Interviewer: The target is a Tox-REase-5 domain-containing protein from Burkholderiaceae, with this sequence: MGPVNHSMPQLSAQYQQYVTGFPRGMEWIYMNKDFDGFQSSQCLLQEAKANYEFFFENNGKPNFMFLRGKGPKNHGKVKNRPAYERTRDQARGQSDIVRSSPPAKLNWYFMQLKFYTWATAEFAENGYAITMQFKPMNINQRVLR

The starting antibody Fv, numbered sequentially along each chain, is: VH: QVQLQESGPGLVKPSETLSLTCTVSGFSNNKSLWHWVRQAPGKGLEWLGVIFTEFEAFYNTPFTSRLTISVDTSKNQFSLKLSSVTAADTAVYYCARFGSFKKDHWGQGTLVTVSS VL: EIVLTQSPDFQSVTPKEKVTITCRASQSVYYFLHWYQQKPDQSPKLLIKHASTLESGIPSRFSGSGSGTDFTLTINSLEAEDAATYYCQQDLNNDYTFGQGTKLEIK

Modelled complex:
Amino acid sequence: MGPVNHSMPQLSAQYQQYVTGFPRGMEWIYMNKDFDGFQSSQCLLQEAKANYEFFFENNGKPNFMFLRGKGPKNHGKVKNRPAYERTRDQARGQSDIVRSSPPAKLNWYFMQLKFYTWATAEFAENGYAITMQFKPMNINQRVLR
Amino acid sequence: QVQLQESGPGLVKPSETLSLTCTVSGFSNNKSLWHWVRQAPGKGLEWLGVIFTEFEAFYNTPFTSRLTISVDTSKNQFSLKLSSVTAADTAVYYCARFGSFKKDHWGQGTLVTVSS
Amino acid sequence: EIVLTQSPDFQSVTPKEKVTITCRASQSVYYFLHWYQQKPDQSPKLLIKHASTLESGIPSRFSGSGSGTDFTLTINSLEAEDAATYYCQQDLNNDYTFGQGTKLEIK
């Protein structure tokens, strides 16, 4: 367990703590990959996903921002990779580690139903060694600290 | 085009182990979700279990002590073993690929009779 | 463990009538509820996925509705070929269960 290597939005940090029980700003490093948490009694690596609600249309399909990045003015340049690419690369990288590390298991936890729904299809089609769970967090706006 | 075919003995003696294999064709990637479902004569569908990409299996609660699902990636097959069978385990057994996929795939089913 | 309870268990119906089958989940499955049709000696066939999405190739007389714990399959203007057993099925969080089935017969 060690401190995270990057800044985190407040909602993502709160959800990560809710899912893993790790203190905010802490994560698990295994084989030079970051995981949001680890449950040693189950040999279970954990990844928590929040802040994805605006990437999906009402019909559940991913929108242009998720697939192509921020807005139509990318001009062939993308400062940050699209959320789709980051998600794919993370899932594949973590899956490869889990496959090479029996008896380790990996759960991804999703705060948003539409992202969970998209991921169940996408990860199944790609065969990632990731078990997916929809785990909503009850947010009280008066106590978001 | 994905096709699933169940194979195995149609007759199993009580107290022995029921063993079935599902052969997958038309699918070049053995990474998937693979299910077993059964249906006793005149009864409804009963989900038995699923195996995720050969790493983790989930079993229906009544079967957790008797059921094992496994994958043989080299033969593009996945298998079911149900131990200590009784006449109550007589059923048509289906292998399937369903859930969040674009299209369901089901085998034709194979009847297994448990009889002394 | 989520239990799915269908109603009715059996229904004898006249062609061209509207048929409604219900499914109740013991706890919320959101929209992760699917409907299957099974004719005698055949494998189950997916009709409706995610509560209300009609599967490709399924006649438009079939529709689904509901969310959470209460779901309905509707067959508008029943045809003779619709005589079958219908199952609801849920798959939230890798927990897979089928309802007990509803058998429709034509009279």

Designer: All structures and effects here come from comparing computer-predicted interfaces, and none is measured.

Interviewer: What happens with heavy-chain F58Y in CDR-H2 together with light-chain Y31N in CDR-L1?

Designer: Predicted affinity is lower, so the starting design remains the parent, the one we build on. There, heavy-chain Phe58 rests against target Thr131, while light-chain Tyr31 contacts target Leu113 and hydrogen-bonds to Thr117. The variant cannot be placed reliably, so its contacts are unknown, and neither replacement can be blamed alone.

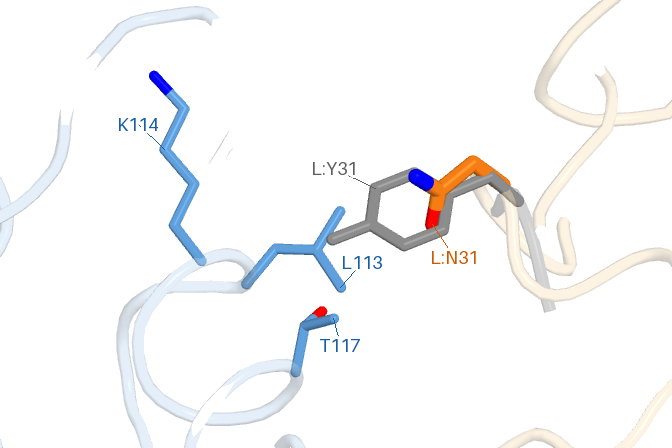
Light-chain Y31N beside target Leu113, Lys114 and Thr117, with the old side chain gray, the new one orange and the target's residues blue. These views use one predicted model apiece and draw its polar contacts as dashes; the text counts only contacts that most of the models share.

Interviewer: And light-chain F32L, in CDR-L1?

Designer: The predicted effect is large and positive, and this variant becomes the parent. Light-chain Phe32 lies against target Leu113, Tyr116 and Thr117, and leucine keeps the first two. Elsewhere, heavy-chain Lys31 leaves target Gly127 and gains a salt bridge and a hydrogen bond with target Glu125. I infer that a smaller hydrophobic side chain fits this patch better and lets the antibody settle differently.

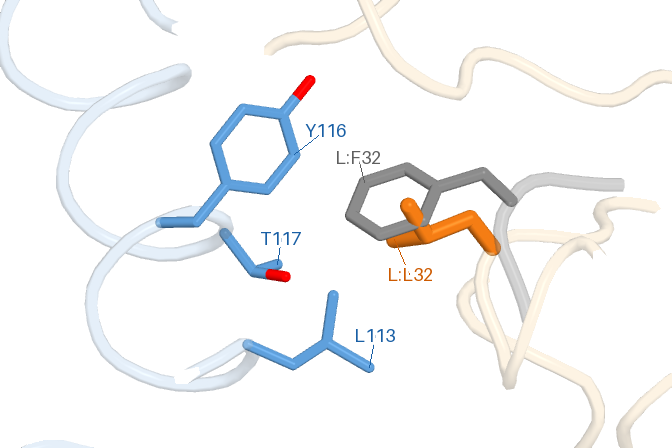
Light-chain F32L with target Leu113, Tyr116 and Thr117.

Interviewer: The next step pairs heavy-chain L33I, in CDR-H1, with light-chain L32D. How does it fare?

Designer: Predicted affinity is far lower, and the parent stays. The parent's heavy-chain Leu33 contacts target Ala124, and its light-chain Leu32 contacts target Leu113 and Tyr116. No dependable arrangement emerges for the variant. Burying a charged aspartate against a hydrophobic patch is plausibly costly, but isoleucine's different branching could also matter.

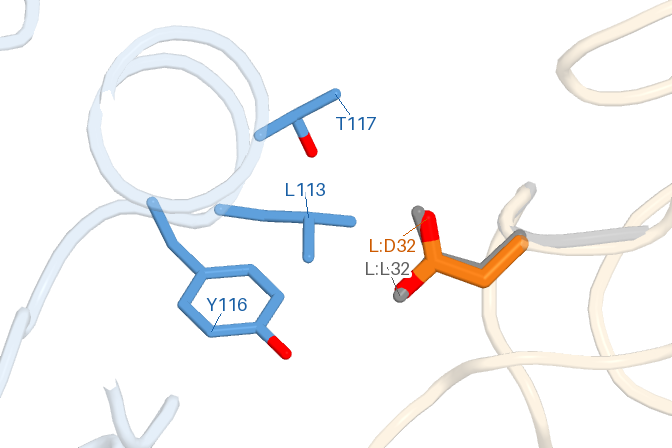
Light-chain L32D, laid onto the parent's pose, with target Leu113, Tyr116 and Thr117.

Interviewer: What about heavy-chain N30T and E54A, in CDR-H1 and CDR-H2?

Designer: Together they give higher predicted affinity, and both carry forward. Heavy-chain Asn30 only grazes target Gly127, and threonine also brushes target Arg99. Heavy-chain Glu54 has no consistent contact, while alanine just reaches that arginine.

Nearby, heavy-chain Thr53 gains a backbone hydrogen bond to target Arg99 and contact with Ala124. Heavy-chain Lys31 regains target Gly127, though it and heavy-chain Arg97 lose their salt bridges to target Glu125. The benefit may come from reseating these loops, and I cannot assign it to either replacement.

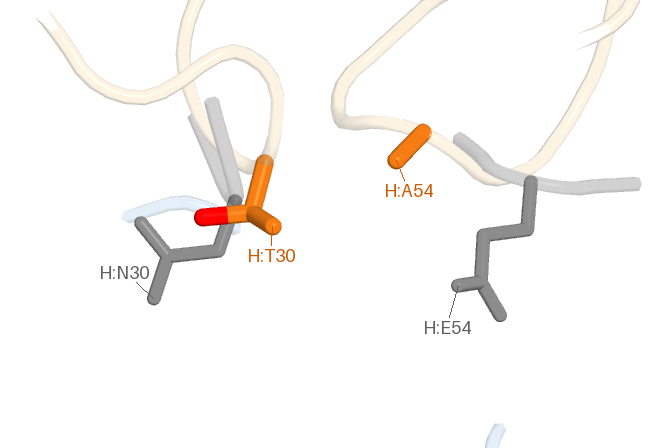
Heavy-chain N30T and E54A, with no target residue close enough to be drawn.

Interviewer: What does heavy-chain F101R do in CDR-H3?

Designer: Predicted affinity is about the same, so the parent is kept. Phenylalanine touches target Ala121. Arginine retains that, adds salt bridges to target Glu122 and Glu125, and hydrogen-bonds to the backbone of target Trp118, while heavy-chain Lys31 loses target Gly127. The cost of stripping water from the charged groups may cancel what the new bonds offer.

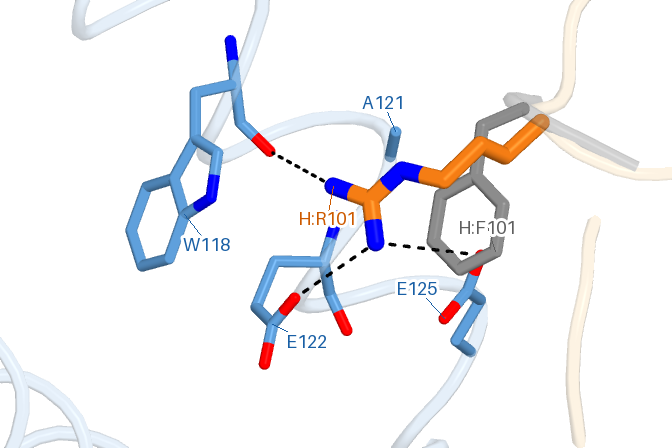
Heavy-chain F101R with target Trp118, Ala121, Glu122 and Glu125.

Interviewer: Suppose light-chain L32F is combined with L92P, in CDR-L3.

Designer: That has a strongly negative predicted effect, and neither is kept. In the current parent, light-chain Leu32 sits on target Leu113 and light-chain Leu92 on target Phe134. The variant's placement is too uncertain to read. Restoring phenylalanine reverses a favorable replacement, and proline could both shrink the hydrophobic contact and distort the loop, but this step doesn't separate them.

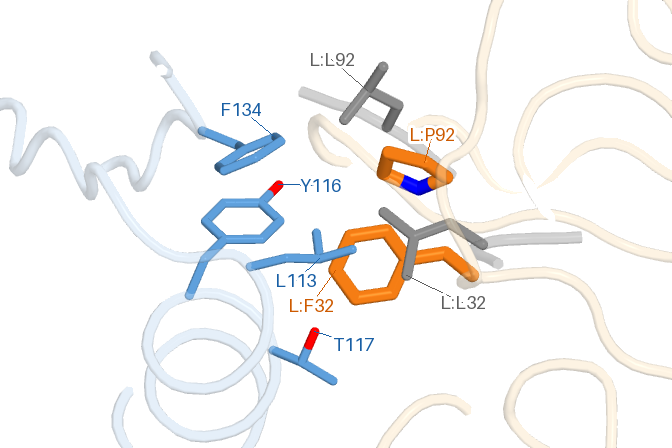
Light-chain L32F and L92P with target Leu113, Tyr116, Thr117 and Phe134.

Interviewer: How does light-chain Y31I compare?

Designer: The predicted effect is neutral, and tyrosine stays. It leans on target Leu113 and hydrogen-bonds to Thr117, whereas isoleucine only skims Leu113. Apparently neither the ring nor its hydrogen bond is essential in this parent.

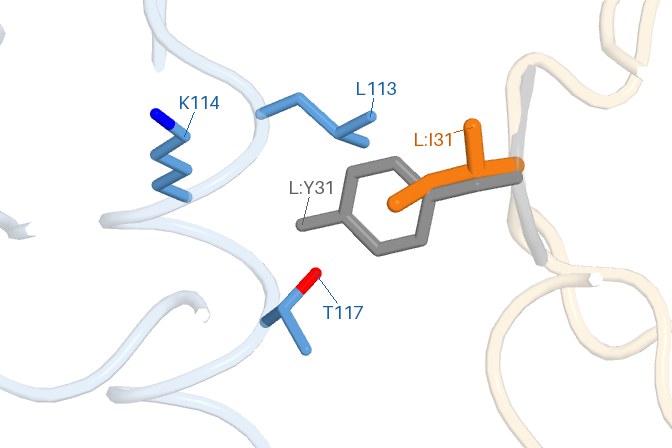
Light-chain Y31I with target Leu113, Lys114 and Thr117.

Interviewer: And heavy-chain T53L, in CDR-H2?

Designer: Predicted affinity is lower, so threonine remains. Heavy-chain Thr53 nestles against target Ala124, Gly127 and Tyr128, hydrogen-bonding to the backbone of Tyr128 and, through its own backbone, to target Arg99. Leucine keeps the packing and adds target Ile130, but both hydrogen bonds disappear, and heavy-chain Phe55 loses target Val98. This suggests that a small polar residue suits the site better than extra hydrophobic bulk.

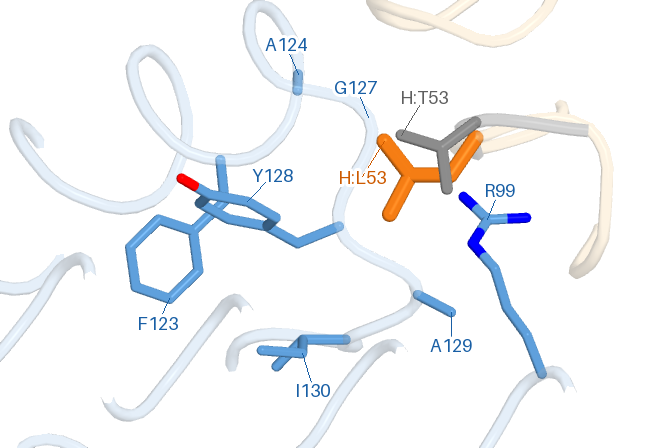
Heavy-chain T53L with target residues including Arg99, Ala124, Gly127, Tyr128 and Ile130.

Interviewer: What comes of heavy-chain F58Y with light-chain L32K?

Designer: A much lower predicted affinity, which leaves the parent in place. Heavy-chain Tyr58 keeps phenylalanine's contact with target Thr131 and adds a hydrogen bond to it. Light-chain Lys32 still touches target Leu113, but brings a charge to that hydrophobic surface. Heavy-chain Thr53 also loses both hydrogen bonds and its packing with target Tyr128. I suspect the lysine, although F58Y appears in an earlier unfavorable pair too and cannot be cleared.

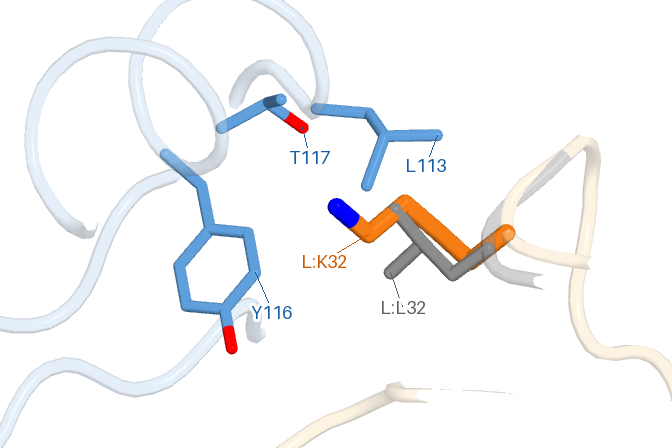
Light-chain L32K with target Leu113, Tyr116 and Thr117.

Interviewer: What about light-chain Y31F?

Designer: Predicted affinity hardly moves, and the parent stands. The ring still meets target Leu113, the hydrogen bond to Thr117 goes with the hydroxyl, and heavy-chain Phe55 picks up target Arg99. As with isoleucine, that bond seems dispensable.

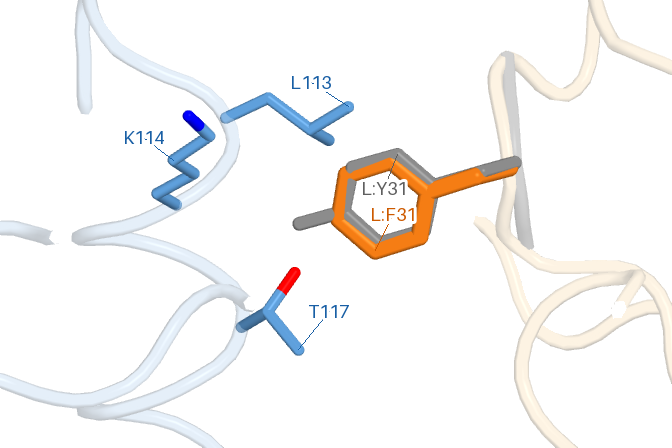
Light-chain Y31F with target Leu113, Lys114 and Thr117.

Interviewer: How does heavy-chain G99Q, in CDR-H3, turn out?

Designer: There is no appreciable predicted effect, so glycine is retained. Neither residue makes a consistent target contact, which probably explains why the added side chain is tolerated without helping.

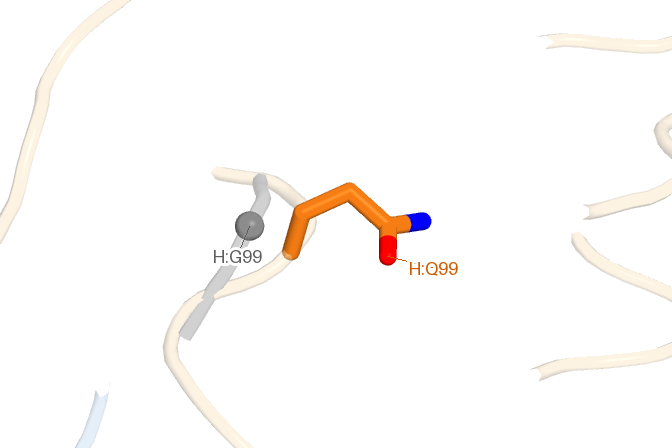
Heavy-chain G99Q, with no target residue near enough to be drawn.

Interviewer: And heavy-chain K102Y, in the same loop?

Designer: Predicted affinity is level with the parent's, and lysine stays. Lysine lies against target Glu125, tyrosine covers both Glu125 and Ala124, and heavy-chain Phe101 gains target Thr120. The contacts don't explain why this broader packing brings no benefit.

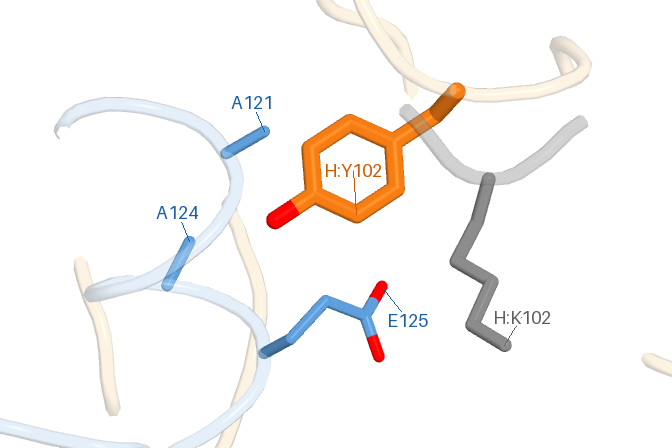
Heavy-chain K102Y with target Ala121, Ala124 and Glu125.

Interviewer: What happens when heavy-chain T30I and T53Y come together?

Designer: The predicted effect is negative, and both are dropped. Heavy-chain Ile30 loses threonine's faint contacts with target Arg99 and Gly127. Heavy-chain Tyr53 merely brushes those two residues, giving up threonine's packing and hydrogen bonds. Neighbors shift too: heavy-chain Ala54 gains a backbone hydrogen bond to target Arg99, and heavy-chain Arg97 regains its salt bridge to target Glu125, but heavy-chain Glu56 loses its bond to target Thr131. Excess bulk at position 53 would agree with T53L, though T30I may contribute.

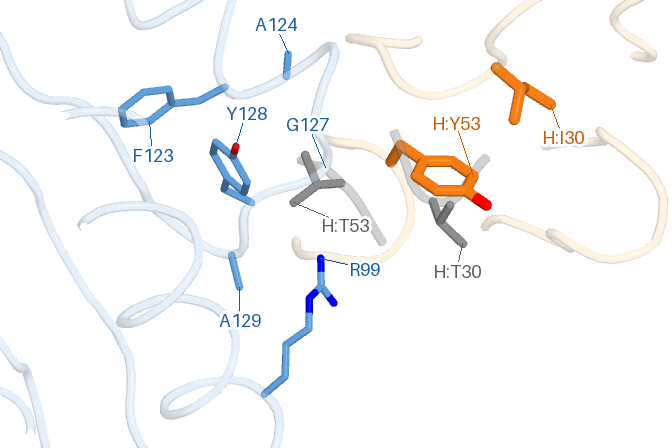
Heavy-chain T53Y and T30I with target residues including Arg99, Ala124, Gly127 and Tyr128.

Interviewer: What does heavy-chain F101Y give?

Designer: Essentially unchanged predicted affinity, so the parent continues. Tyrosine keeps phenylalanine's contact with target Ala121 and reaches target Thr117, hydrogen-bonding to its backbone, while heavy-chain Phe55 gains target Arg99. As with arginine, extra polar contacts from this position seem to add little.

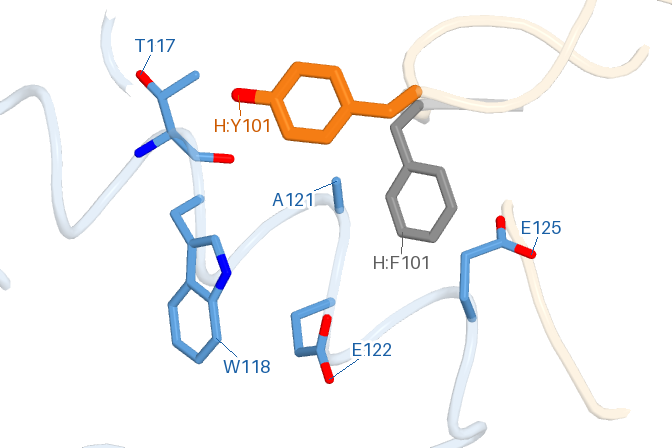
Heavy-chain F101Y with target Thr117, Trp118, Ala121, Glu122 and Glu125.

Interviewer: And heavy-chain T53S together with F101Y?

Designer: This step's predicted effect is neutral, and neither replacement is adopted. Serine preserves threonine's hydrogen bonds with target Arg99 and Tyr128 and its contact with Gly127, but stops packing against Ala124 and Tyr128. Heavy-chain Tyr101 here touches target Ala121 and Glu125. Since F101Y alone is neutral, serine appears tolerated, suggesting that small size and a hydroxyl matter more than threonine's methyl group.

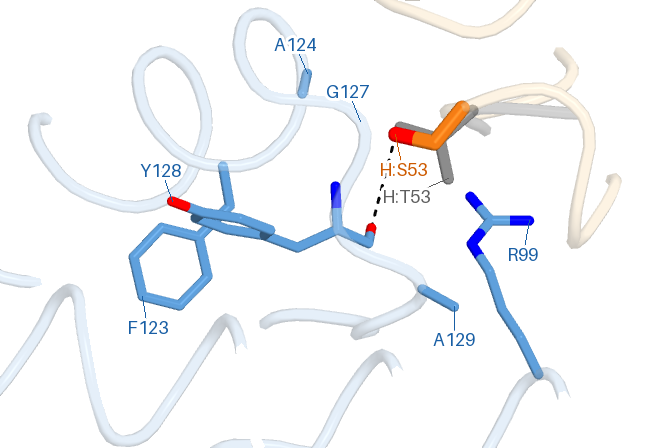
Heavy-chain T53S with target residues including Arg99, Ala124, Gly127 and Tyr128.

Interviewer: Which design comes out best overall?

Designer: The one carrying light-chain F32L with heavy-chain N30T and E54A. Its predicted affinity is far higher than the start's, and its interface is modelled with moderate confidence. Its sequence is: VH: QVQLQESGPGLVKPSETLSLTCTVSGFSNTKSLWHWVRQAPGKGLEWLGVIFTAFEAFYNTPFTSRLTISVDTSKNQFSLKLSSVTAADTAVYYCARFGSFKKDHWGQGTLVTVSS VL: EIVLTQSPDFQSVTPKEKVTITCRASQSVYYLLHWYQQKPDQSPKLLIKHASTLESGIPSRFSGSGSGTDFTLTINSLEAEDAATYYCQQDLNNDYTFGQGTKLEIK

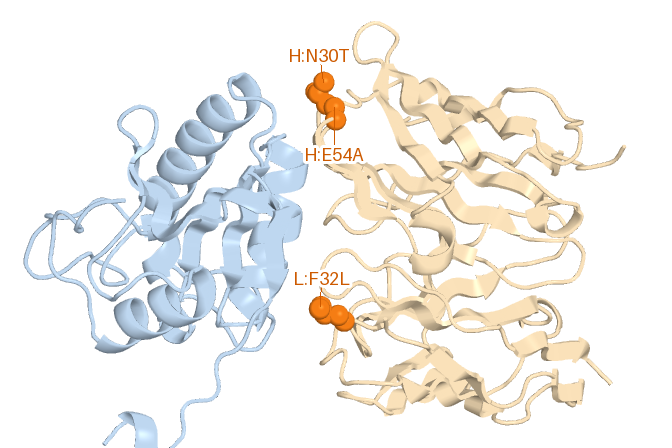
The whole final complex, with the target pale blue, the binder pale orange and the side chains that differ from the start as orange spheres.

Interviewer: So what does this target want from a binder?

Designer: The predictions favor a compact hydrophobic residue, leucine, at light-chain position 32 against target Leu113. They also favor threonine or serine at heavy-chain position 53, hydrogen-bonding with target Arg99 and Tyr128, and the heavy-chain pair Thr30 and Ala54 nearby.

Other contacts support the modelled interface, though their individual worth is untested. Light-chain Tyr30, Leu92 and Asn93 gather around target Phe134. Heavy-chain Leu33, Phe55 and Phe58 supply hydrophobic packing, heavy-chain Glu56 pairs with target Lys105, and heavy-chain Ser32 and Ser100 hydrogen-bond to target Glu125.

Light-chain position 31 and heavy-chain positions 99, 101 and 102 accept the single replacements tried, but added contacts there bring no higher predicted affinity. The predictions argue against phenylalanine at light-chain position 32 and bulk at heavy-chain position 53. Charge at light-chain position 32 and proline at light-chain position 92 also look unfavorable, though that evidence comes only from paired replacements.